# Side-chain variation in a minibinder against a peptidylprolyl isomerase

The target is a peptidylprolyl isomerase, an enzyme that interconverts the cis and trans forms of peptide bonds preceding proline. The site spans a glutamate-rich pair of strands, a group of aromatic side chains and the C-terminal tail. The binder has 68 residues, forming a short strand followed by three helices.

Target sequence, possibly one domain of the protein: MKISKNSVVTLSYRVVDKKGNPLDTGDEPLVYLHGGYGDIFAKVEKALEGKSVGDEVEVTLLAKESFGEFDENLIVTQPRSEFDEHIHEGEQFEEIIEDELSGEEESIIYLVKEVTPEHVVLDGNHPFAGTDVVFHAVVADVRKANKEEIECQYAR

Starting binder sequence: PRRRIRKVTAEDYVEEIIEGLEEGKLTEETTRRIVNRIIPALWVAGESSLSLSVELKKLKKEVIRRLR

All structures and outcomes here are computational predictions, and none comes from an experiment. In the starting model, the binder's strand pairs with the target's backbone between Gln92 and Glu98. Its second helix lies over target Ile109, and its third runs from target Tyr13 to the tail around Tyr154. Each design is made from the best design so far and compared with it.

## 1. Arg37Ala and Ala41Thr

Together, Arg37Ala and Ala41Thr in the binder's second helix are predicted to strengthen binding. Arg37 forms salt bridges with target Glu94 and Glu105, whereas alanine rests against Ile109, and binder Arg33 takes over the pairing with Glu94. Position 41 keeps its backbone hydrogen bond to target Gln92. Neither mutation can be credited alone, and both are carried forward.

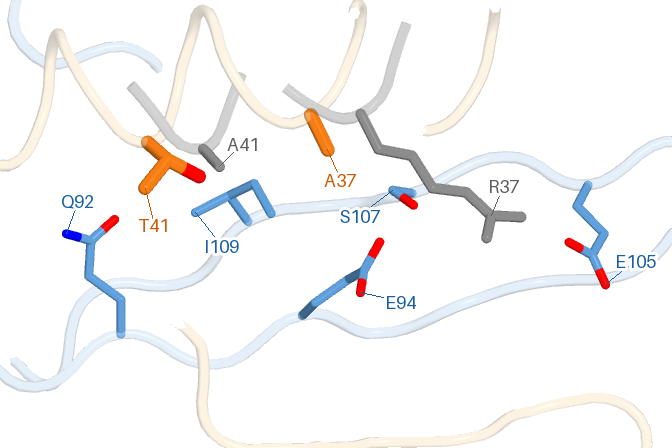
Arg37Ala and Ala41Thr near target Gln92, Glu94, Glu105 and Ile109, with old side chains gray, new ones orange and target residues blue. Each close-up shows one of several predicted models, with close polar atoms joined by dashes; the text counts only contacts that most of the models share.

## 2. Ser51Asp

Ser51Asp, in the third helix, is predicted to weaken binding greatly. The serine hydrogen-bonds to target Tyr13 and the backbone of Glu28, while the variant cannot be placed reliably on the target. A negative charge probably suits this close-fitting, acidic spot poorly, and serine stays.

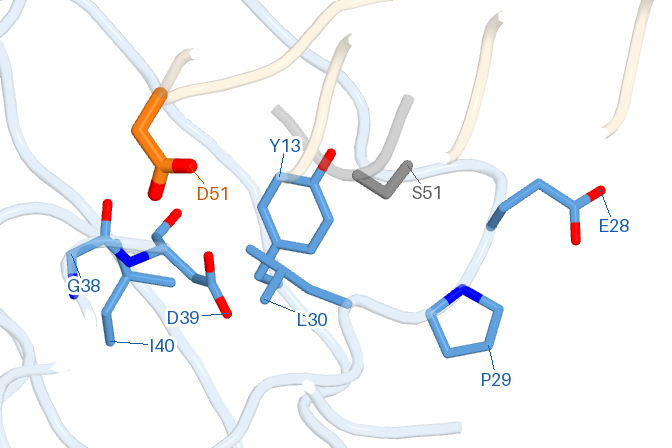
Ser51Asp, laid onto the earlier design's pose, near target Tyr13, Glu28, Leu30 and Asp39.

## 3. Trp43Ser

With Trp43Ser in the second helix, predicted affinity is lower. The tryptophan lies against target Phe67, His126, Pro127 and Phe128, of which serine reaches only Pro127. This largely aromatic surface appears to need a broad ring to cover it, so tryptophan is retained.

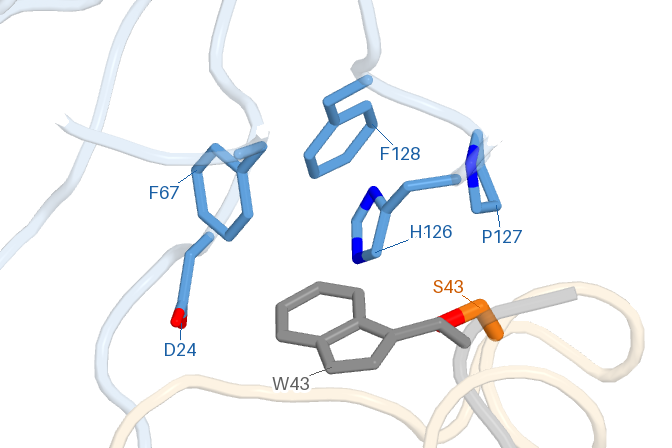
Trp43Ser beside target Phe67, His126, Pro127 and Phe128.

## 4. Thr41Leu

The design carrying Thr41Leu is predicted to bind more tightly. Leucine preserves the backbone hydrogen bond to target Gln92 and adds packing against Gln92 and Ile109, plausibly because it reaches farther than threonine. The binder's strand also shifts, losing backbone bonds to target Ile96 and Glu98 while meeting Val76, Gln78 and Leu122. This becomes the best design so far.

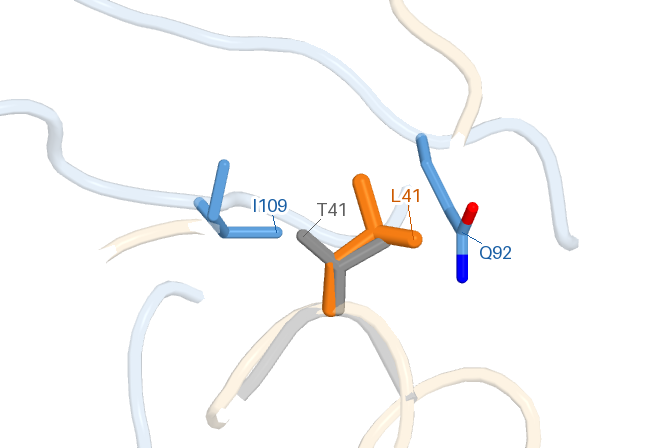
Thr41Leu with target Gln92 and Ile109.

## 5. Leu41Ala

Predicted binding is weaker when Leu41Ala shortens the same side chain. Alanine still makes the backbone bond and touches target Ile109, but it no longer packs against Gln92. This supports the idea that leucine's extra reach is useful in this setting, and leucine is kept.

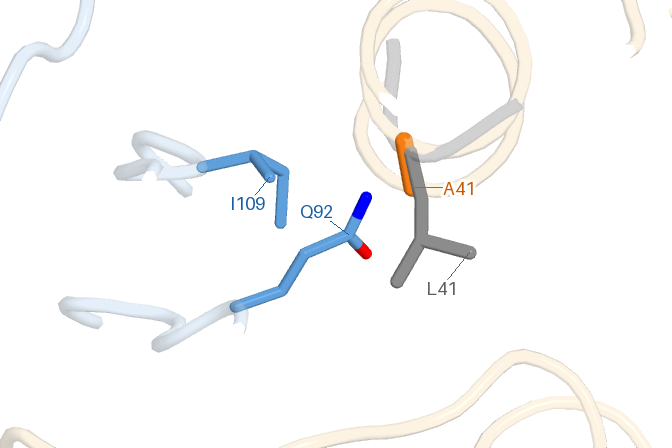
Leu41Ala with target Gln92 and Ile109.

## 6. Ile5Asn, Trp43Gln and Val54Leu

Combining Ile5Asn, Trp43Gln and Val54Leu gives a much lower predicted affinity. Ile5, on the binder's strand, sits among target Gln78, Phe93, Glu95 and Leu122, and Trp43 covers the patch around target Pro127. Neither polar replacement holds a lasting contact. In the third helix, Leu54 settles against target Leu30, Tyr32 and Asp39, a region valine only grazes. The lost nonpolar packing is the likely cause, although the three effects cannot be separated, and none of the mutations is kept.

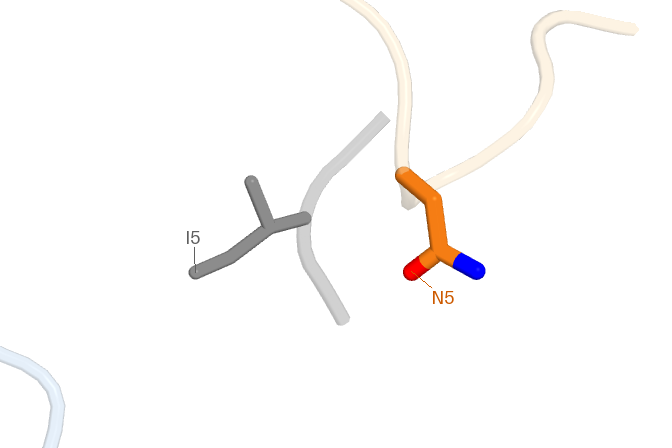
Ile5Asn, with the old binder laid onto the new pose and no target residue near enough to draw.

## 7. Tyr13Trp and Trp43Ser

Pairing Tyr13Trp in the first helix with Trp43Ser is predicted to weaken binding sharply. Binder Trp13 lies against target Glu94 and Ile109 as the tyrosine does, but lacks its hydrogen bond to Glu94. Ser43 scarcely reaches target His126 and Pro127. Trp43Ser is already unfavorable alone, in a slightly different background, so the share due to Tyr13Trp is uncertain. Both are dropped.

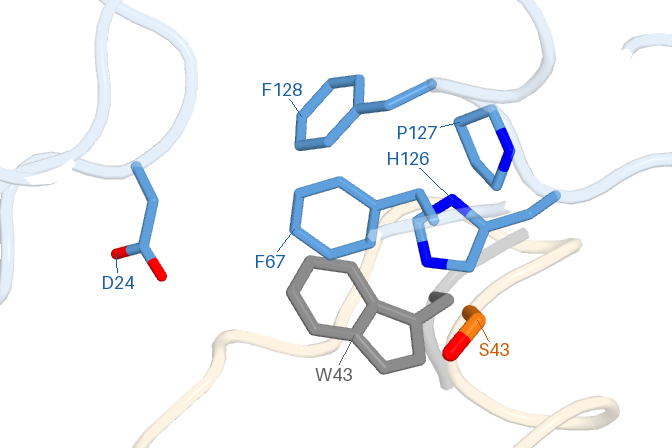
Trp43Ser near target Asp24, Phe67, His126, Pro127 and Phe128.

## 8. Leu50Met

Leu50Met, in the third helix, leaves predicted affinity about the same. Both residues make backbone hydrogen bonds to target Tyr13 and Asp24 and nestle among Tyr13, Phe41, Phe67 and Phe135, with methionine also reaching Leu30. The aromatic pocket seems to accept either hydrophobic side chain, and leucine remains.

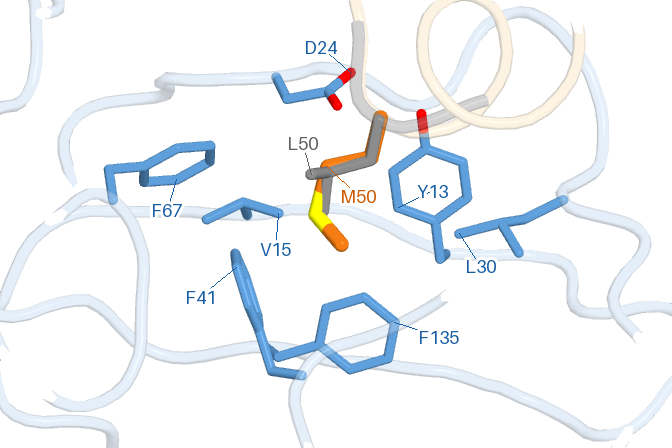
Leu50Met among target Tyr13, Leu30, Phe41, Phe67 and Phe135.

## 9. Val8Leu and Glu62Tyr

A design with Val8Leu and Glu62Tyr is predicted to bind far more weakly. In the loop after the binder's strand, residue 8 keeps its backbone pairing with target Gln92, while its packing moves from Phe93 and Glu94 to Gln92, Phe93 and Ile109. In the third helix, Tyr62 merely leans on target Tyr154, where glutamate offers a hydrogen bond as well as a salt bridge to Arg156. Either the lost polar bonds or the bulkier loop residue could be responsible, and the pair is set aside.

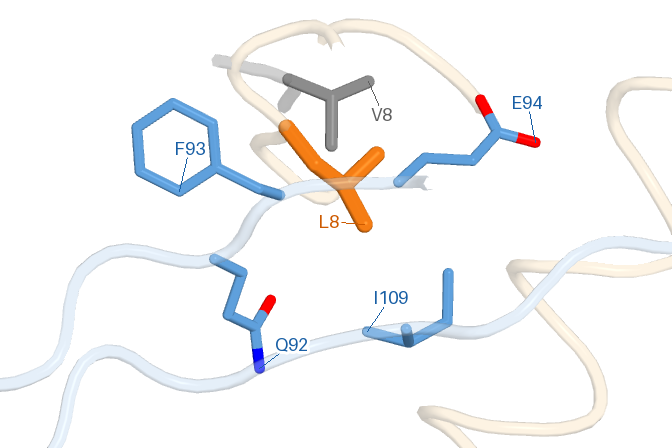
Val8Leu alongside target Gln92, Phe93, Glu94 and Ile109.

## 10. Ser49Tyr

Ser49Tyr, in the loop before the third helix, makes predicted binding much weaker. Serine only brushes target Tyr13 and Asp24. Tyrosine packs against Asp24, but binder Trp43 loses contact with target Phe67 and Phe128. The large ring may disturb the neighboring interface, and serine is retained.

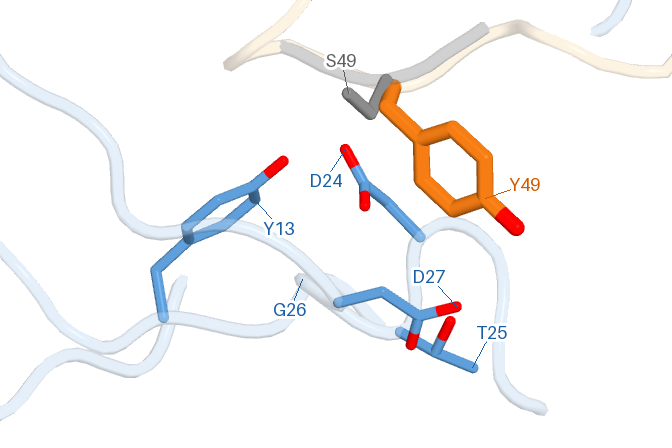
Ser49Tyr near target Tyr13 and the stretch from Asp24 to Asp27.

## 11. Lys7Ile and Ala37Gln

Predicted affinity is far lower with Lys7Ile and Ala37Gln. On the binder's strand, Lys7 forms a salt bridge with target Glu91 and lies against Phe93, while binder Ala37 meets target Ile109. The variant has no dependable modelled position, so its contacts are unknown. Isoleucine cannot form the salt bridge and glutamine may crowd its site, but neither is tested alone. Both are discarded.

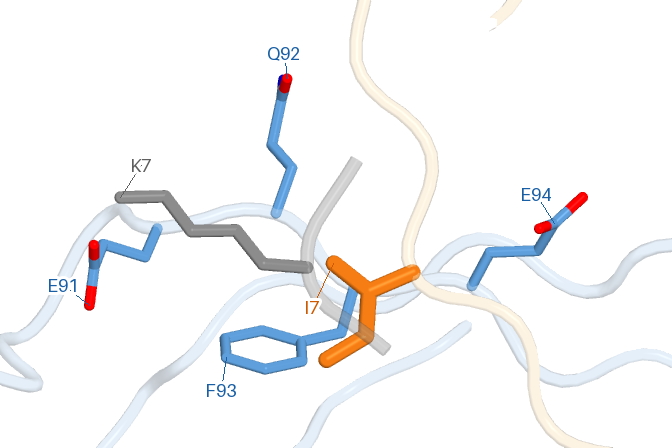
Lys7Ile, laid onto the earlier design's pose, beside target Glu91, Gln92, Phe93 and Glu94.

## 12. Arg33Glu

Reversing a charge in the second helix with Arg33Glu is predicted to weaken binding severely. Arginine forms a salt bridge with target Glu94, hydrogen-bonds to Ser107 and lies along Ile96, Glu105 and Glu106. Glutamate makes no persistent contact, presumably because this acidic surface repels it. Arginine stays.

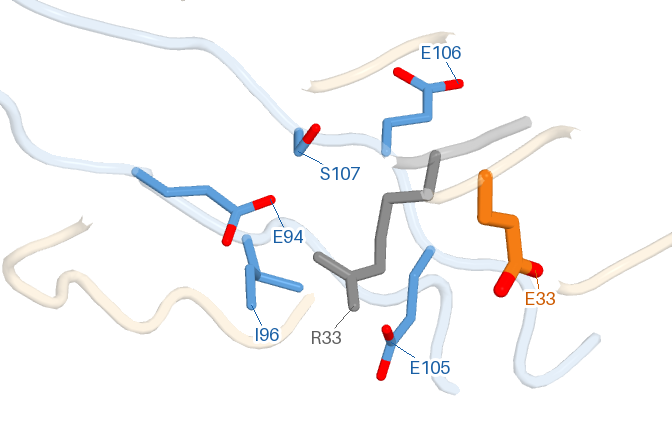
Arg33Glu with target Glu94, Ile96, Glu105, Glu106 and Ser107.

## 13. Leu41Asp

The Leu41Asp design is predicted to bind much more weakly. Aspartate still touches target Ile109 but loses both the packing and the backbone hydrogen bond that leucine makes with Gln92. A charge beside a nonpolar side chain is costly to strip of water, which may explain why aspartate fares worse than alanine. The mutation is not kept.

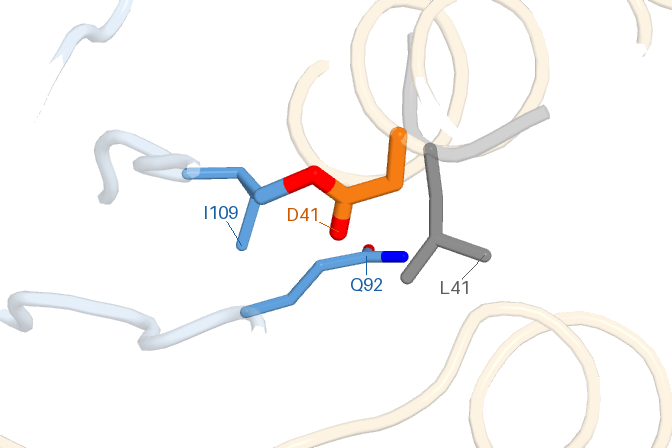
Leu41Asp with target Gln92 and Ile109.

## 14. Arg2Lys

Predicted binding is essentially unchanged by Arg2Lys, at the start of the strand. In this background either side chain only skims target Glu82, so exchanging one positive residue for another probably matters little. Binder Arg3 gains a hydrogen bond to target Tyr110 without evident benefit, and Arg2 remains.

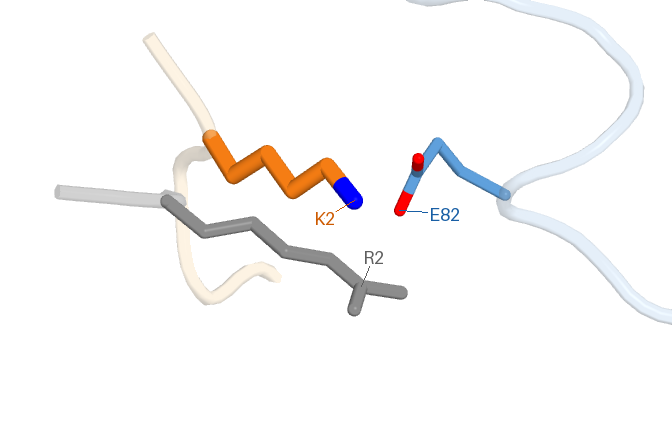
Arg2Lys near target Glu82.

## 15. Pro40Met

Pro40Met, in the second helix, is predicted to strengthen binding. Proline contacts target Ile109 alone, whereas the longer methionine spans Ile109 and His126. The gain may come from this added packing, or from restoring the backbone hydrogen-bond donor that proline lacks within a helix. Binder Leu41 meanwhile loses its contact with target Ile109. Met40 joins the best design so far.

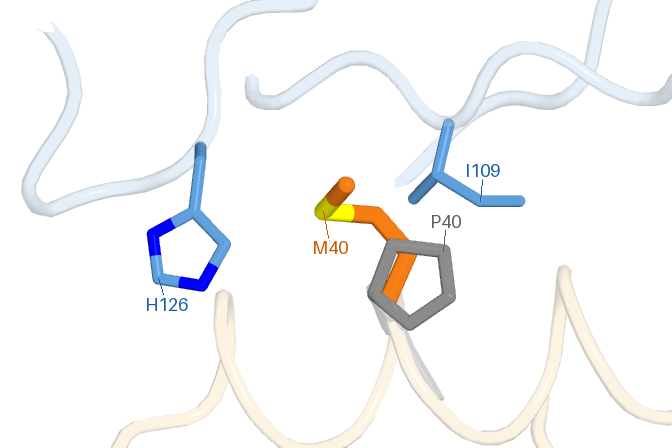
Pro40Met with target Ile109 and His126.

## 16. Tyr13Leu, Glu29Ala and Leu41Ala

With Tyr13Leu, Glu29Ala and Leu41Ala together, predicted affinity is higher. Binder residue 13 gives up its hydrogen bond to target Glu94 and most of its packing there and on Ile109. Residue 29, in the second helix, loses close contact with target Glu104 and a hydrogen bond to the Glu105 backbone. Ala41 retains only the backbone bond to target Gln92.

These losses do not explain the result. Removing a negative charge near the target's glutamates may help, as may binder Arg2 now pairing with target Glu98 through both backbone and side chain. Leu41Ala alone is unfavorable in design 5, so its cost may be outweighed here or reduced by Met40. All three mutations are carried forward, with no individual credit.

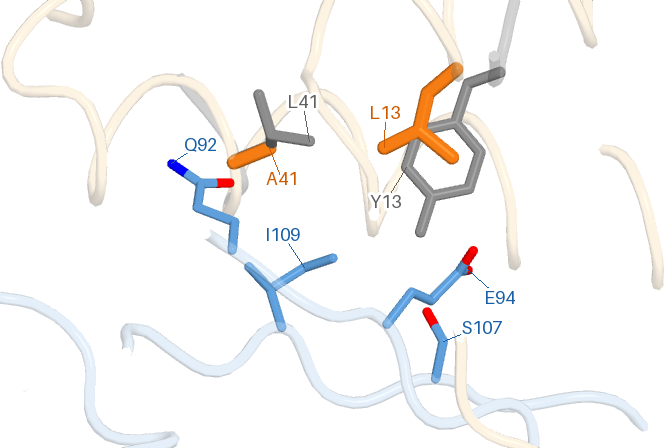
Tyr13Leu and Leu41Ala near target Gln92, Glu94, Ser107 and Ile109.

## 17. Ala37Tyr and Lys58Gly

Ala37Tyr with Lys58Gly makes predicted binding far weaker. Binder Tyr37 maintains the contact with target Ile109 and adds a hydrogen bond to Gln92. In the third helix, Lys58 hydrogen-bonds to the backbones of target Val31 and Ala155 and lies along Tyr154, nearly all of which glycine forfeits. Glycine also tends to destabilize helices, making it the likelier cause, though the tyrosine may contribute. Neither is adopted.

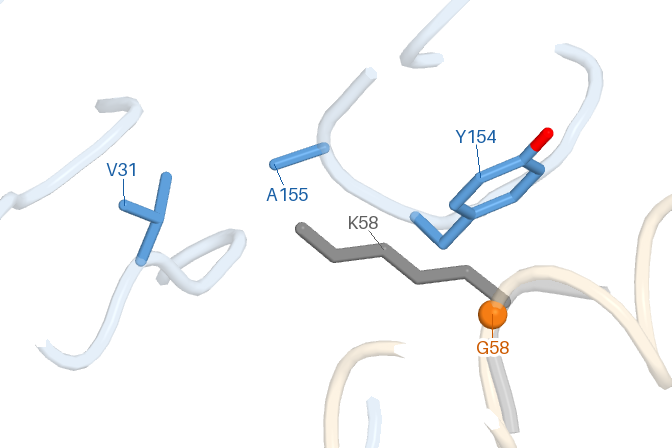
Lys58Gly beside target Val31, Tyr154 and Ala155.

## 18. Thr30Lys

Thr30Lys, in the second helix, has little effect on predicted affinity. Threonine hydrogen-bonds to target Glu105, which lysine hardly reaches. General attraction to the acidic surface may offset the lost bond, or the bond may be worth little. Threonine is retained.

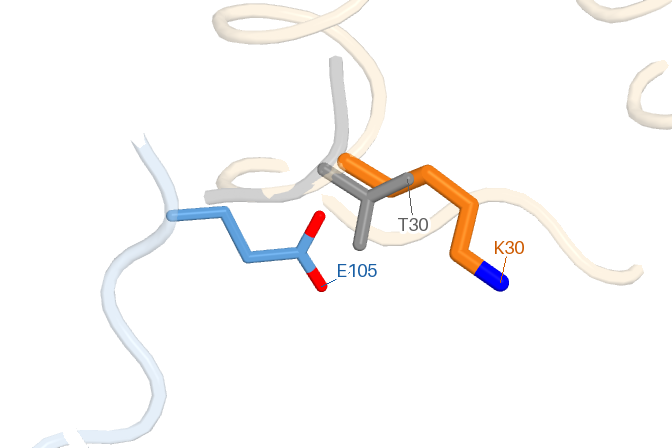
Thr30Lys near target Glu105.

## 19. Pro1Met and Ile5Leu

The design with Pro1Met and Ile5Leu is predicted to bind about as tightly as the best design so far. The binder's first residue is peripheral in either form. Leu5 keeps isoleucine's contacts with target Phe93 and Glu95 and adds Phe83, Tyr110 and Leu122, but binder Arg2 loses its bonds to target Glu98. Gains and losses may cancel, and the mutations are not carried forward.

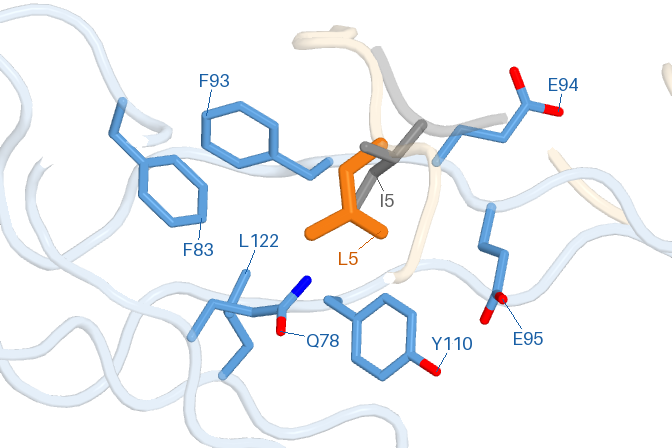
Ile5Leu among target Phe83, Phe93, Glu95, Tyr110 and Leu122.

## The resulting design and the target's preferences

Design 16 is the best overall and is predicted to bind far more tightly than the starting binder. It differs from the start by Tyr13Leu, Glu29Ala, Arg37Ala and Pro40Met, with position 41 back at alanine.

Final binder sequence: PRRRIRKVTAEDLVEEIIEGLEEGKLTEATTRRIVNAIIMALWVAGESSLSLSVELKKLKKEVIRRLR

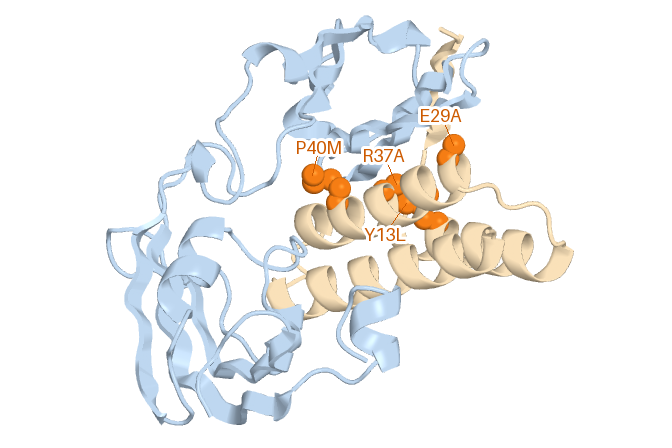
The final complex, with the target pale blue, the binder pale orange and side chains that differ from the start shown as orange spheres.

Along the target's acidic strands, the predictions favor backbone pairing supported by positive side chains. Binder Arg33, facing target Glu94 and Glu105, is the clearest case for charge, and Arg2, Arg3, Arg6 and Lys7 on the binder's strand add modelled salt bridges. Binder position 5 appears to suit isoleucine or leucine against target Phe93.

In the middle of the site, they favor nonpolar coverage: methionine at binder position 40 across target Ile109 and His126, tryptophan at 43 over the patch around target Pro127, and leucine or methionine at 50 in the aromatic pocket. Alanine serves at 37, although that position is never changed alone. At 41, leucine is preferred in single comparisons, yet alanine suffices in the best combination. The third helix relies on polar partners too, with the binder's small Ser51 beside target Tyr13 and, on the evidence of paired mutations, its Lys58 and Glu62 at the target's tail.

The predictions disfavor negative charge at binder positions 33, 41 and 51, a small or polar replacement at 43, and a bulky ring at 49. They favor a binder that matches the charge and shape of each patch, since extra contacts alone do not reliably raise predicted affinity.